The target was a polyketide cyclase/dehydrase from Aspergillaceae.

Target sequence: MTTLADPTNATCATPNIPIEKATLHIGSSTFITASSQEVWATLTNTSTWPSWNTFVPRVTIRSQPTPDPSPTTSAPDPSPASTSTPTTQTNQKTTLSPILQKGTKFTLHVRMDTSSTKPQPATDVHALVSECRAPDAETGEVGRIVWCSDPEAPGTFSPSLLTAERVHEITAVEGGTEVRNWEAQVGWLVYVVRWMYKVKLQANFEMWVTDLKGFIEGARNAGST

Starting minibinder sequence: MKWLLNVDEDFVNDNIEEAIEPIEMLEKILKEVKLSEEERELIKEMVKKYKRILKKIIKRKAQ

A model of the two together, with the target as the first chain:
């Protein structure tokens, strides 16, 4: 029995933050009576998050690594640049996918105090998806998504002051799916974050998995009737 | 990162003995860490605000 596989013990490493270097470690886990594919599809589709996610009810996708359609037409495109009907700037697409994938840059609009009904400004967290591998029930492959602080986002602190990484692992198990997720933070400012927010963050990480579970299991019950 | 300026005073009141360490850490950052101008000004503002809140709570408890 290894406690390193249980994120609720706050001892799991993230890819770039070893356990001994983390100043703050938070995690939660749950069991969901649904396939690993159903869980993965809900978690990675950020358009579902307003329907279940109290801690992070809204996300903004800032960019995707490869927008479709991507191939440039052959170099000799015979169309002249006909601009008789000028369109809006072509490098701005209104159809960015809400699905997280490796290389997605997104902003989590975090509601830090989930116990309050008062309006509060969101705490914006700018993230980059660094790993994204769907589960495969036939091979037993564990689904895994990692996002970290986006170093290119405006208004971010230098990495020595605050760096965070968040991991989800989605594992098919007997009777359903185990969801484990954890975050490690390192940097000089993390002593302040730990003092002021560790308790709220732990409660909100538990709320995250409870909300995800309730949404997925509630949808299955409604759909099967 | 201005959300670090949003201080829950009830939390500080309930955890007052632990409030010194974060303030000392912020002061250490100002002395020892290479900071941009924006980072330096924000951290100075945090120290000022956290100290003000701590003094306010101590005064209230002394009454």
């Amino acid at each position: 029995m290894t406690t390193l596989a249980d994120p609720t013990n706050a001892t799991c490493a993230t890819p770039n933050i070893p356990i001994e270097k983390a100043t703050l470690h938070i995690g939660s886990s749950t069991f969901i009576t649904a396939s690993s594919q159903e869980v993965w599809a809900t978690l990675t589709n950020t358009s579902t998050w307003p329907s279940w996610n109290t801690f992070v009810p809204r996300v903004t996708i800032r960019s995707q690594p490869t927008p479709d359609p991507s191939p440039t037409t052959s170099a000799p495109d015979p169309s002249p640049a006909s601009t008789s009907t000028p369109t809006t700037q072509t490098n701005q697409k209104t159809t960015l996918s809400p699905i997280l994938q490796k290389g997605t840059k997104f902003t989590l609009h975090v509601r830090m105090d989930t116990s309050s009904t008062k309006p509060q400004p969101a705490t914006d967290v700018h993230a980059l998806v660094s790993e994204c591998r769907a589960p495969d029930a036939e091979t037993g492959e564990v689904g895994r998504i990692v996002w970290c602080s986006d170093p290119e986002a405006p208004g971010t602190f230098s990495p020595s002051l605050l760096t965070a990484e968040r991991v989800h692992e989605i594992t098919a198990v007997e009777g359903g799916t185990e969801v484990r997720n954890w975050e490690a933070q390192v940097g000089w400012l993390v002593y302040v974050v730990r003092w002021m927010y560790k308790v709220k963050l732990q409660a909100n990480f538990e709320m995250w998995v409870t909300d995800l579970k309730g949404f997925i299991e509630g949808a299955r019950n409604a759909g099967s009737t | 990162m201005k959300w670090l300026l949003n201080v829950d005073e009830d939390f500080v009141n309930d955890n007052i003995e632990e409030a010194i360490e974060p303030i000392e850490m912020l002061e250490k950052i100002l002395k020892e860490v290479k900071l941009s101008e924006e980072e330096r000004e924000l951290i100075k503002e945090m120290v000022k605000k956290y100290k003000r809140i701590l003094k306010k709570i101590i005064k209230r408890k002394a009454q």

All structures and effects described here came from computation, and none was measured by experiment.

## Variant 1: P22I

The P22I variant's affinity for the target was estimated to be higher than that of the starting design. Pro22, in the binder's second helix, lay against Val192 and Trp195 of a target helix, and Ile22 kept the same partners. Isoleucine offers a larger hydrophobic side chain and restores the backbone NH that proline lacks, so it may have improved both the packing and the helix.

Nearby, binder Glu18 reached target Trp195 and binder Met46 reached target Val192, while the binder's Val12, Leu26 and Lys28 lost their contacts. This variant became the working design.

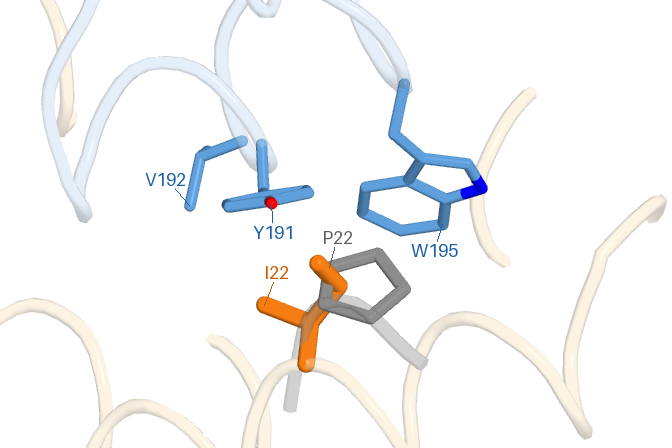
P22I beside target Tyr191, Val192 and Trp195, with the old side chain in gray, the new one in orange and target residues in blue. Throughout, dashed lines are the polar contacts of just the one model drawn; a bond that most other predictions lack is treated as absent in the text.

## Variant 2: M25L

M25L was predicted to bind more tightly than the working design. Binder Met25, about a turn further along the second helix, rested on target Trp188 and Tyr191. Leu25 did the same, and binder Val33 also made contact with Trp188. Leucine is similar to methionine in size but has fewer rotatable bonds, so it plausibly covered these rings at a smaller cost in flexibility. M25L was carried forward.

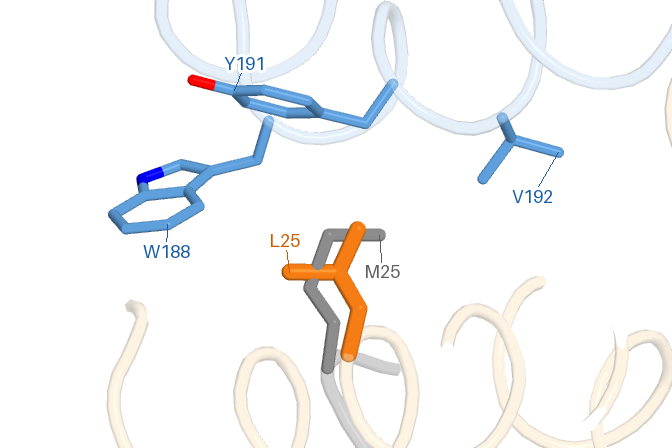
M25L with target Trp188, Tyr191 and Val192.

## Variant 3: W3L+F11Y

With W3L+F11Y, the predicted affinity fell relative to the working design. Trp3, in the binder's N-terminal loop, had touched target Thr123, Leu162, Val193 and Tyr197. The smaller Leu3 kept Thr123 and the backbone hydrogen bond to Tyr197, along with its packing there, but gave up Leu162 and Val193 and picked up Met112. In the binder's first helix, Tyr11 retained the contacts of Phe11 with target Trp195 and Met196 and added a hydrogen bond to the Trp195 backbone.

Elsewhere, the binder's Leu4, Glu39 and Ile43 lost interactions. The new hydrogen bond evidently did not make up for the rest, although the decline could not be assigned to either substitution alone. Neither was kept.

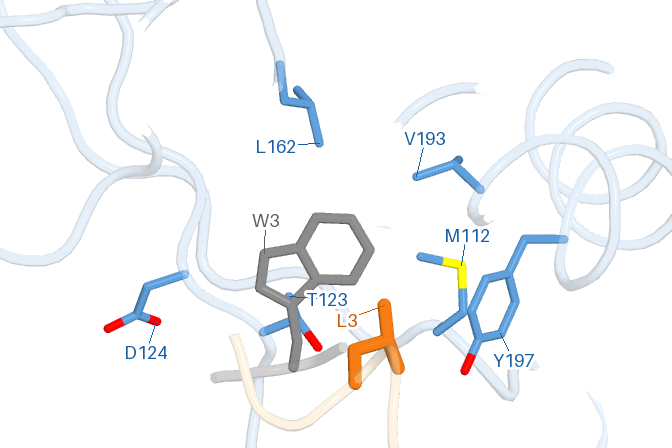
The W3L substitution among target Met112, Thr123, Leu162, Val193 and Tyr197.

## Variant 4: E18D

The E18D variant's estimated affinity was close to that of the working design. Glu18, in the binder's second helix, leaned on target Trp195, and so did Asp18. Shortening the side chain while keeping its charge made little difference, which suggested that its exact reach was unimportant. Glu18 stayed.

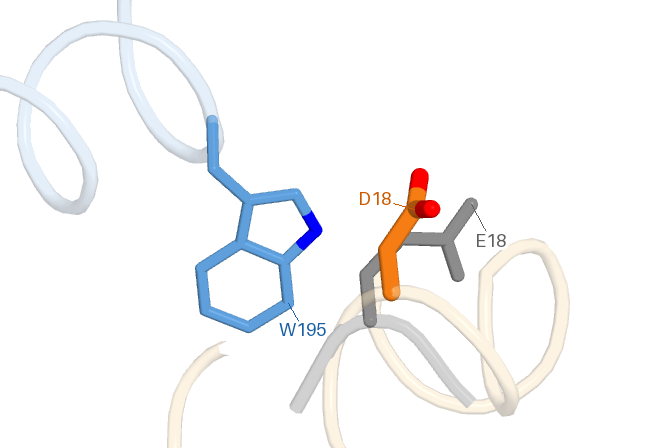
E18D next to target Trp195.

## Variant 5: L35W

L35W was predicted to bind more loosely than the working design. Leu35, in the loop between the binder's second and third helices, touched target Leu161, and Trp35 extended to Trp188 as well. Binder Met46 gained target Leu189, but binder Ile43 lost it, and binder Leu4 parted from target Phe157. The bulky indole may have disturbed the seating of the rest of the binder, a reminder that a residue can gain a partner at the expense of the interface as a whole. The substitution was dropped.

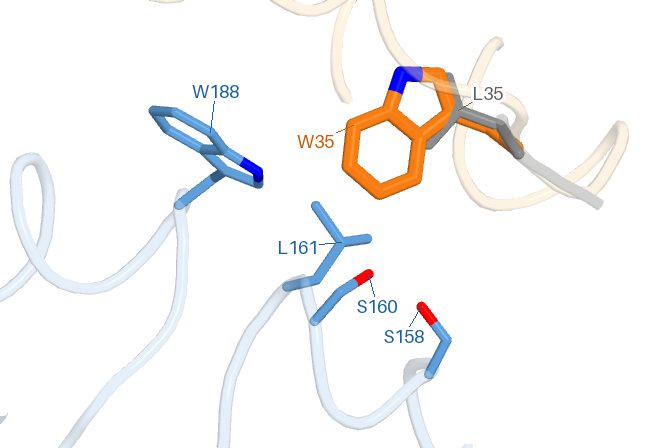
L35W with target Ser158, Ser160, Leu161 and Trp188.

## Variant 6: W3F

W3F neither raised nor lowered the predicted affinity appreciably. Binder Phe3 no longer reached target Leu162, but it preserved the packing of Trp3 against Thr123, Val193 and Tyr197, as well as the backbone hydrogen bond to Tyr197. A smaller aromatic ring therefore seemed sufficient, and the Leu162 contact dispensable. The working design kept Trp3 at this step.

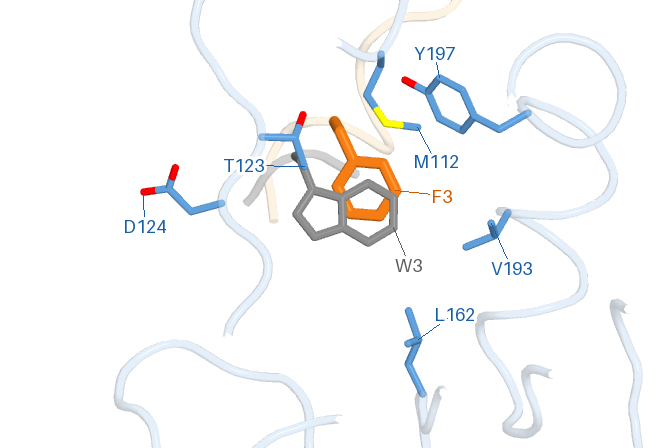
W3F among target Thr123, Leu162, Val193 and Tyr197.

## Variant 7: A19I

The affinity of the A19I variant was estimated to be about that of the working design. Ala19, in the binder's second helix, sat against target Trp195, and Ile19 did too, without finding another partner. There was apparently room for a larger aliphatic group but little to gain from it. Ala19 was retained.

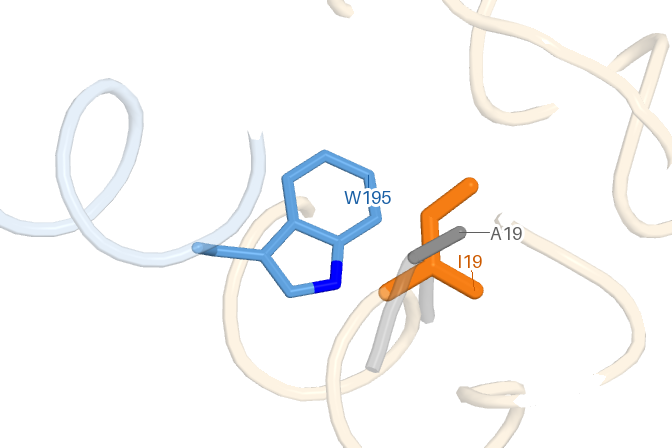
A19I beside target Trp195.

## Variant 8: W3F+V12I

W3F+V12I was modelled as a tighter binder than the working design. Binder Phe3 behaved as before, holding target Thr123, Val193 and Tyr197 while releasing Leu162. In the first helix, binder Val12 had been touching target Trp195 in the working design, and Ile12 met the same ring with a slightly longer side chain. Binder Leu4, though unchanged, now packed against target Val192 and Val193.

Because W3F alone had been neutral, the gain pointed to V12I, either by itself or in cooperation with Phe3. Closer packing of Leu4 on the target helix may have contributed. Both substitutions entered the working design.

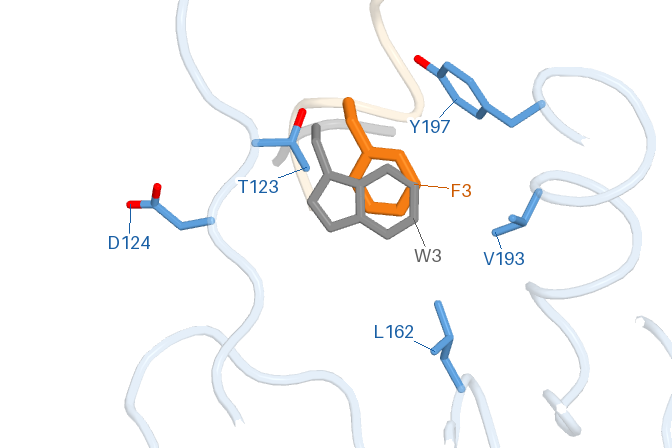
The W3F substitution with target Thr123, Leu162, Val193 and Tyr197.

## Variant 9: L4R

L4R lowered the predicted affinity sharply relative to the working design. Leu4, in the binder's N-terminal loop, had nestled against target Leu189, Val192 and Val193, whereas Arg4 only grazed Thr123. The binder shifted on the target: its Met1 left Phe157, and its Phe3 moved toward that residue, losing Thr123 and the backbone hydrogen bond to Tyr197.

A long, charged side chain is costly to bury among aliphatic groups, which probably explained why arginine left the site. New contacts from the binder's Leu5 and Ile22 did not compensate, and Leu4 was kept.

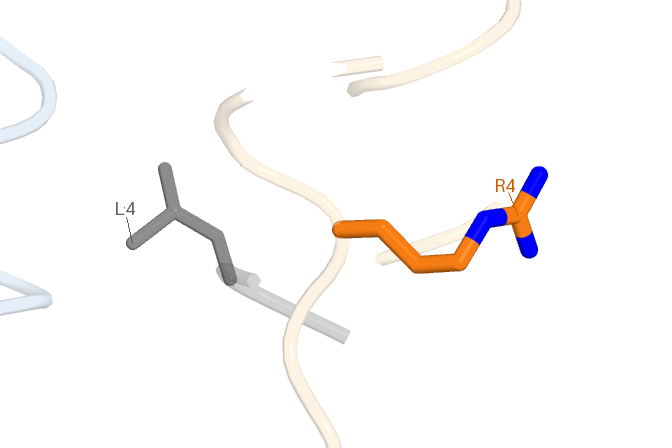
L4R, with the earlier binder superimposed on the variant's pose and no target residue near enough to be drawn.

## Variant 10: L4I

The L4I variant's affinity was estimated to be far below that of the working design. Binder Ile4 kept target Leu189 and touched Phe157, but lost Val192 and Val193. Binder Asn6 gained a backbone hydrogen bond to target Tyr197, while binder Ile43 and Tyr50 came away from target Leu189 and Trp195, respectively.

Isoleucine is as large and about as hydrophobic as leucine, but it branches closer to the backbone. Together with L4R, this result suggested that the site needed leucine's shape as well as its nonpolar character. The working design was unchanged.

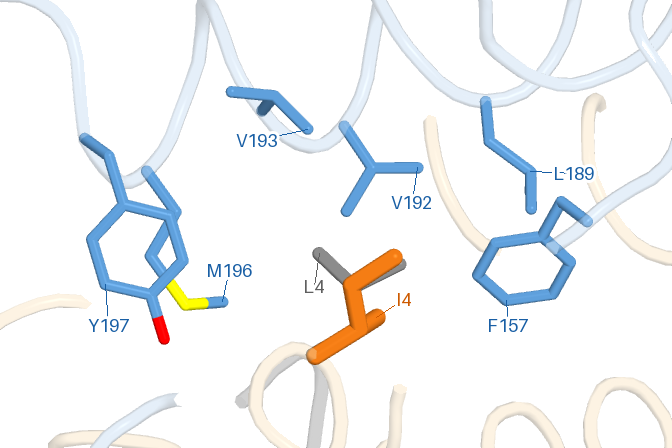
L4I among target Phe157, Leu189, Val192, Val193, Met196 and Tyr197.

## Variant 11: A19Y

A19Y was predicted to bind much more loosely than the working design. Binder Tyr19 still touched target Trp195, as alanine had. However, the binder's Val7 and Phe11 lost target Met196 and its Leu4 lost Val193, although its Tyr50 gained Met196. Since isoleucine had been tolerated here in an earlier working design, the likely problem was the long, rigid ring, which may have pushed the binder's N-terminal segment out of place. A19Y was discarded.

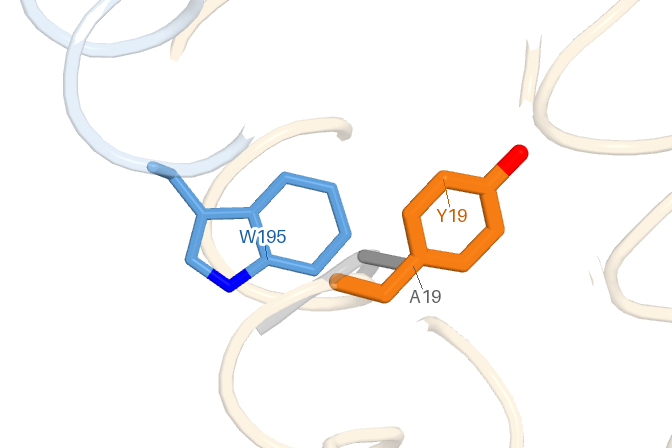
A19Y next to target Trp195.

## Variant 12: L25N+M46Q

With L25N+M46Q, the predicted affinity dropped steeply from that of the working design. Binder Leu25 had covered target Trp188 and Tyr191, and Met46, in the binder's third helix, had rested on target Val192. The variant could not be placed reliably on the target, so no contacts could be assigned to Asn25 or Gln46. Both substitutions put polar amides where hydrophobic side chains had met a nonpolar surface, a plausible cause, but their effects could not be separated. Neither was carried forward.

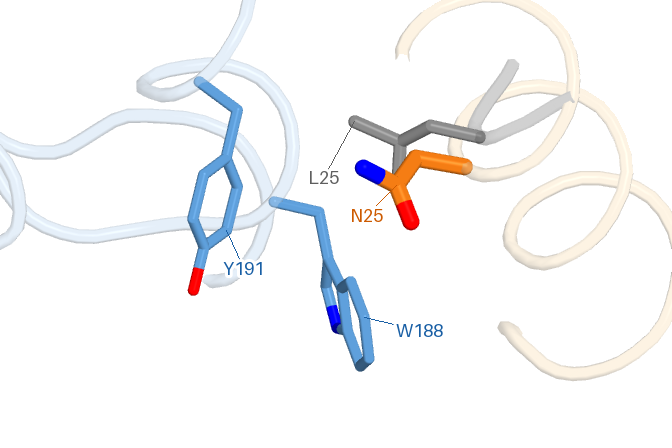
The L25N substitution with target Trp188 and Tyr191.

## Variant 13: L25E

The L25E variant's estimated affinity was lower than that of the working design. Where binder Leu25 had lain on target Trp188 and Tyr191, Glu25 made no consistent contact with the target. A carboxylate prefers water to the faces of aromatic rings, so the substitution probably forfeited the hydrophobic packing without supplying anything in its place. Leu25 remained.

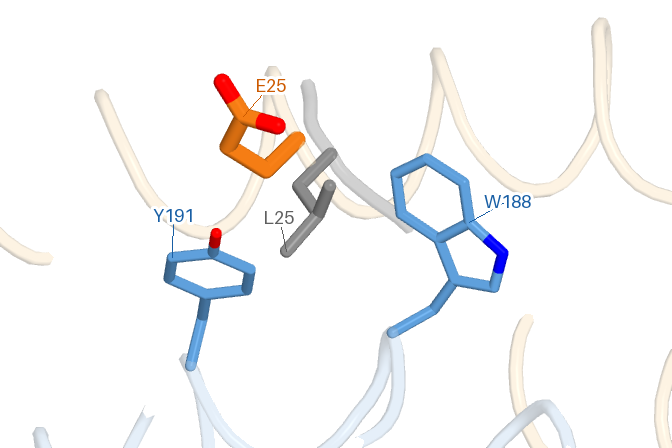
L25E beside target Trp188 and Tyr191.

## Variant 14: L35S

In predicted affinity, L35S was hard to distinguish from the working design. The small, polar Ser35 of the binder only brushed target Leu161, against which leucine had packed, and binder Leu4 lost target Leu189. Read alongside L35W, this suggested that the loop position contributed little to binding, yet could interfere when made too bulky. The working design kept Leu35.

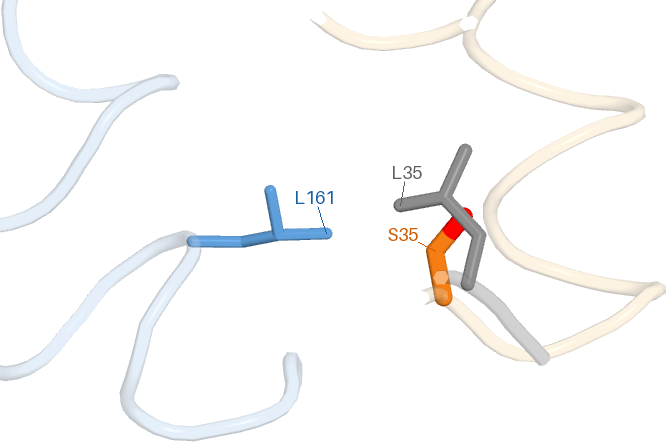
L35S near target Leu161.

## Variant 15: L25F

L25F lowered the predicted affinity relative to the working design. Binder Phe25 still packed against target Trp188 and Tyr191, and the binder's Met1, Phe3 and Leu26 gained contacts with target Leu162, Met112 and Val192, respectively. These contacts did not explain the decline. Leucine had also outperformed methionine here, so its compact, branched shape may simply have fitted the rings best. L25F was not adopted.

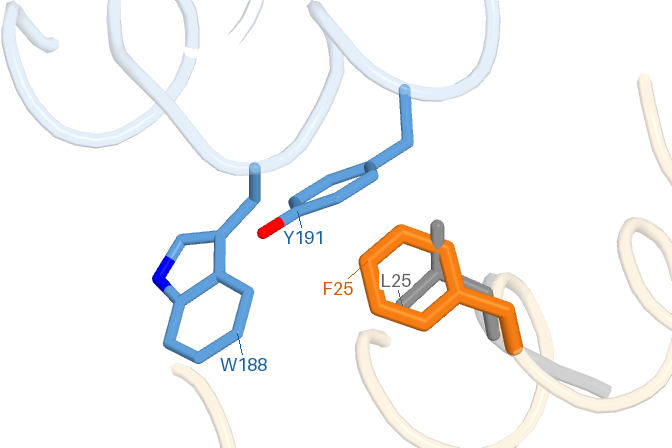
L25F with target Trp188 and Tyr191.

## Variant 16: V33M

The V33M variant's affinity was estimated to be similar to that of the working design. Val33, in the loop after the binder's second helix, touched target Trp188, and the longer Met33 also reached Leu161. Meanwhile, binder Leu4 lost target Leu189, and binder Glu39 lost a hydrogen bond to target Ser158. The gain and the losses may have offset each other, and Val33 was retained.

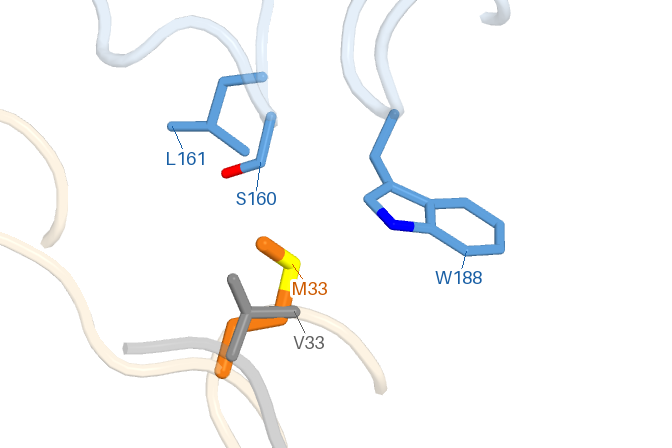
V33M with target Ser160, Leu161 and Trp188.

## The final design and the target's preferences

The best design overall was variant 8, which carried W3F+V12I+P22I+M25L. It was predicted to bind far more tightly than the starting design, and its interface was modelled with confidence.

Final sequence: MKFLLNVDEDFINDNIEEAIEIIELLEKILKEVKLSEEERELIKEMVKKYKRILKKIIKRKAQ

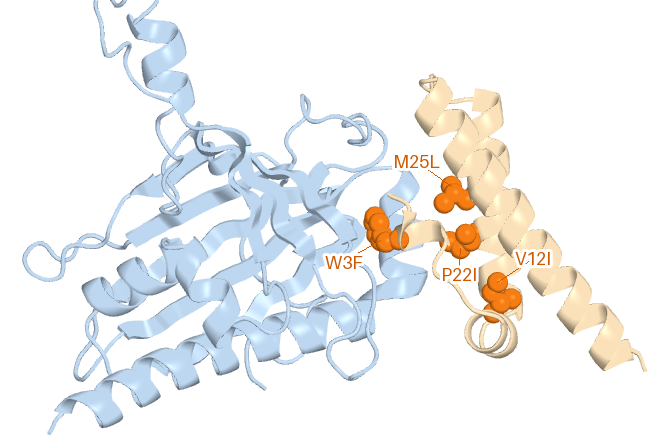
The whole final complex, with the target in pale blue, the binder in pale orange and the side chains that differ from the start as orange spheres.

The predictions favored well-fitted hydrophobic side chains along the target's helical stretch from Trp188 to Tyr197. The clearest preferences were for leucine at binder position 4, against target Leu189, Val192 and Val193, and leucine at position 25, against target Trp188 and Tyr191. Isoleucine was favored over proline at position 22, facing target Val192 and Trp195. The binder's Phe11 and Ile12 also met Trp195, with the benefit of Ile12 seen only alongside Phe3. At position 3, either phenylalanine or tryptophan served, packing on target Thr123, Val193 and Tyr197 while the backbone hydrogen-bonded to Tyr197.

The binder's third helix completed the modelled interface, with Glu39 hydrogen-bonded to target Ser158, and Leu42, Ile43, Met46 and Tyr50 on target Phe157, Leu189, Val192 and Trp195, respectively. None of these was varied alone, so their individual importance remained untested. Binder positions 18, 33 and 35 tolerated aspartate, methionine and serine, respectively, and position 19 accepted alanine or isoleucine.

The predictions disfavored charge at binder positions 4 and 25, polar amides at 25 and 46 together, isoleucine at 4, and aromatic rings at 19, 25 and 35. Across the series, they favored nonpolar side chains of the right shape over those that merely added bulk.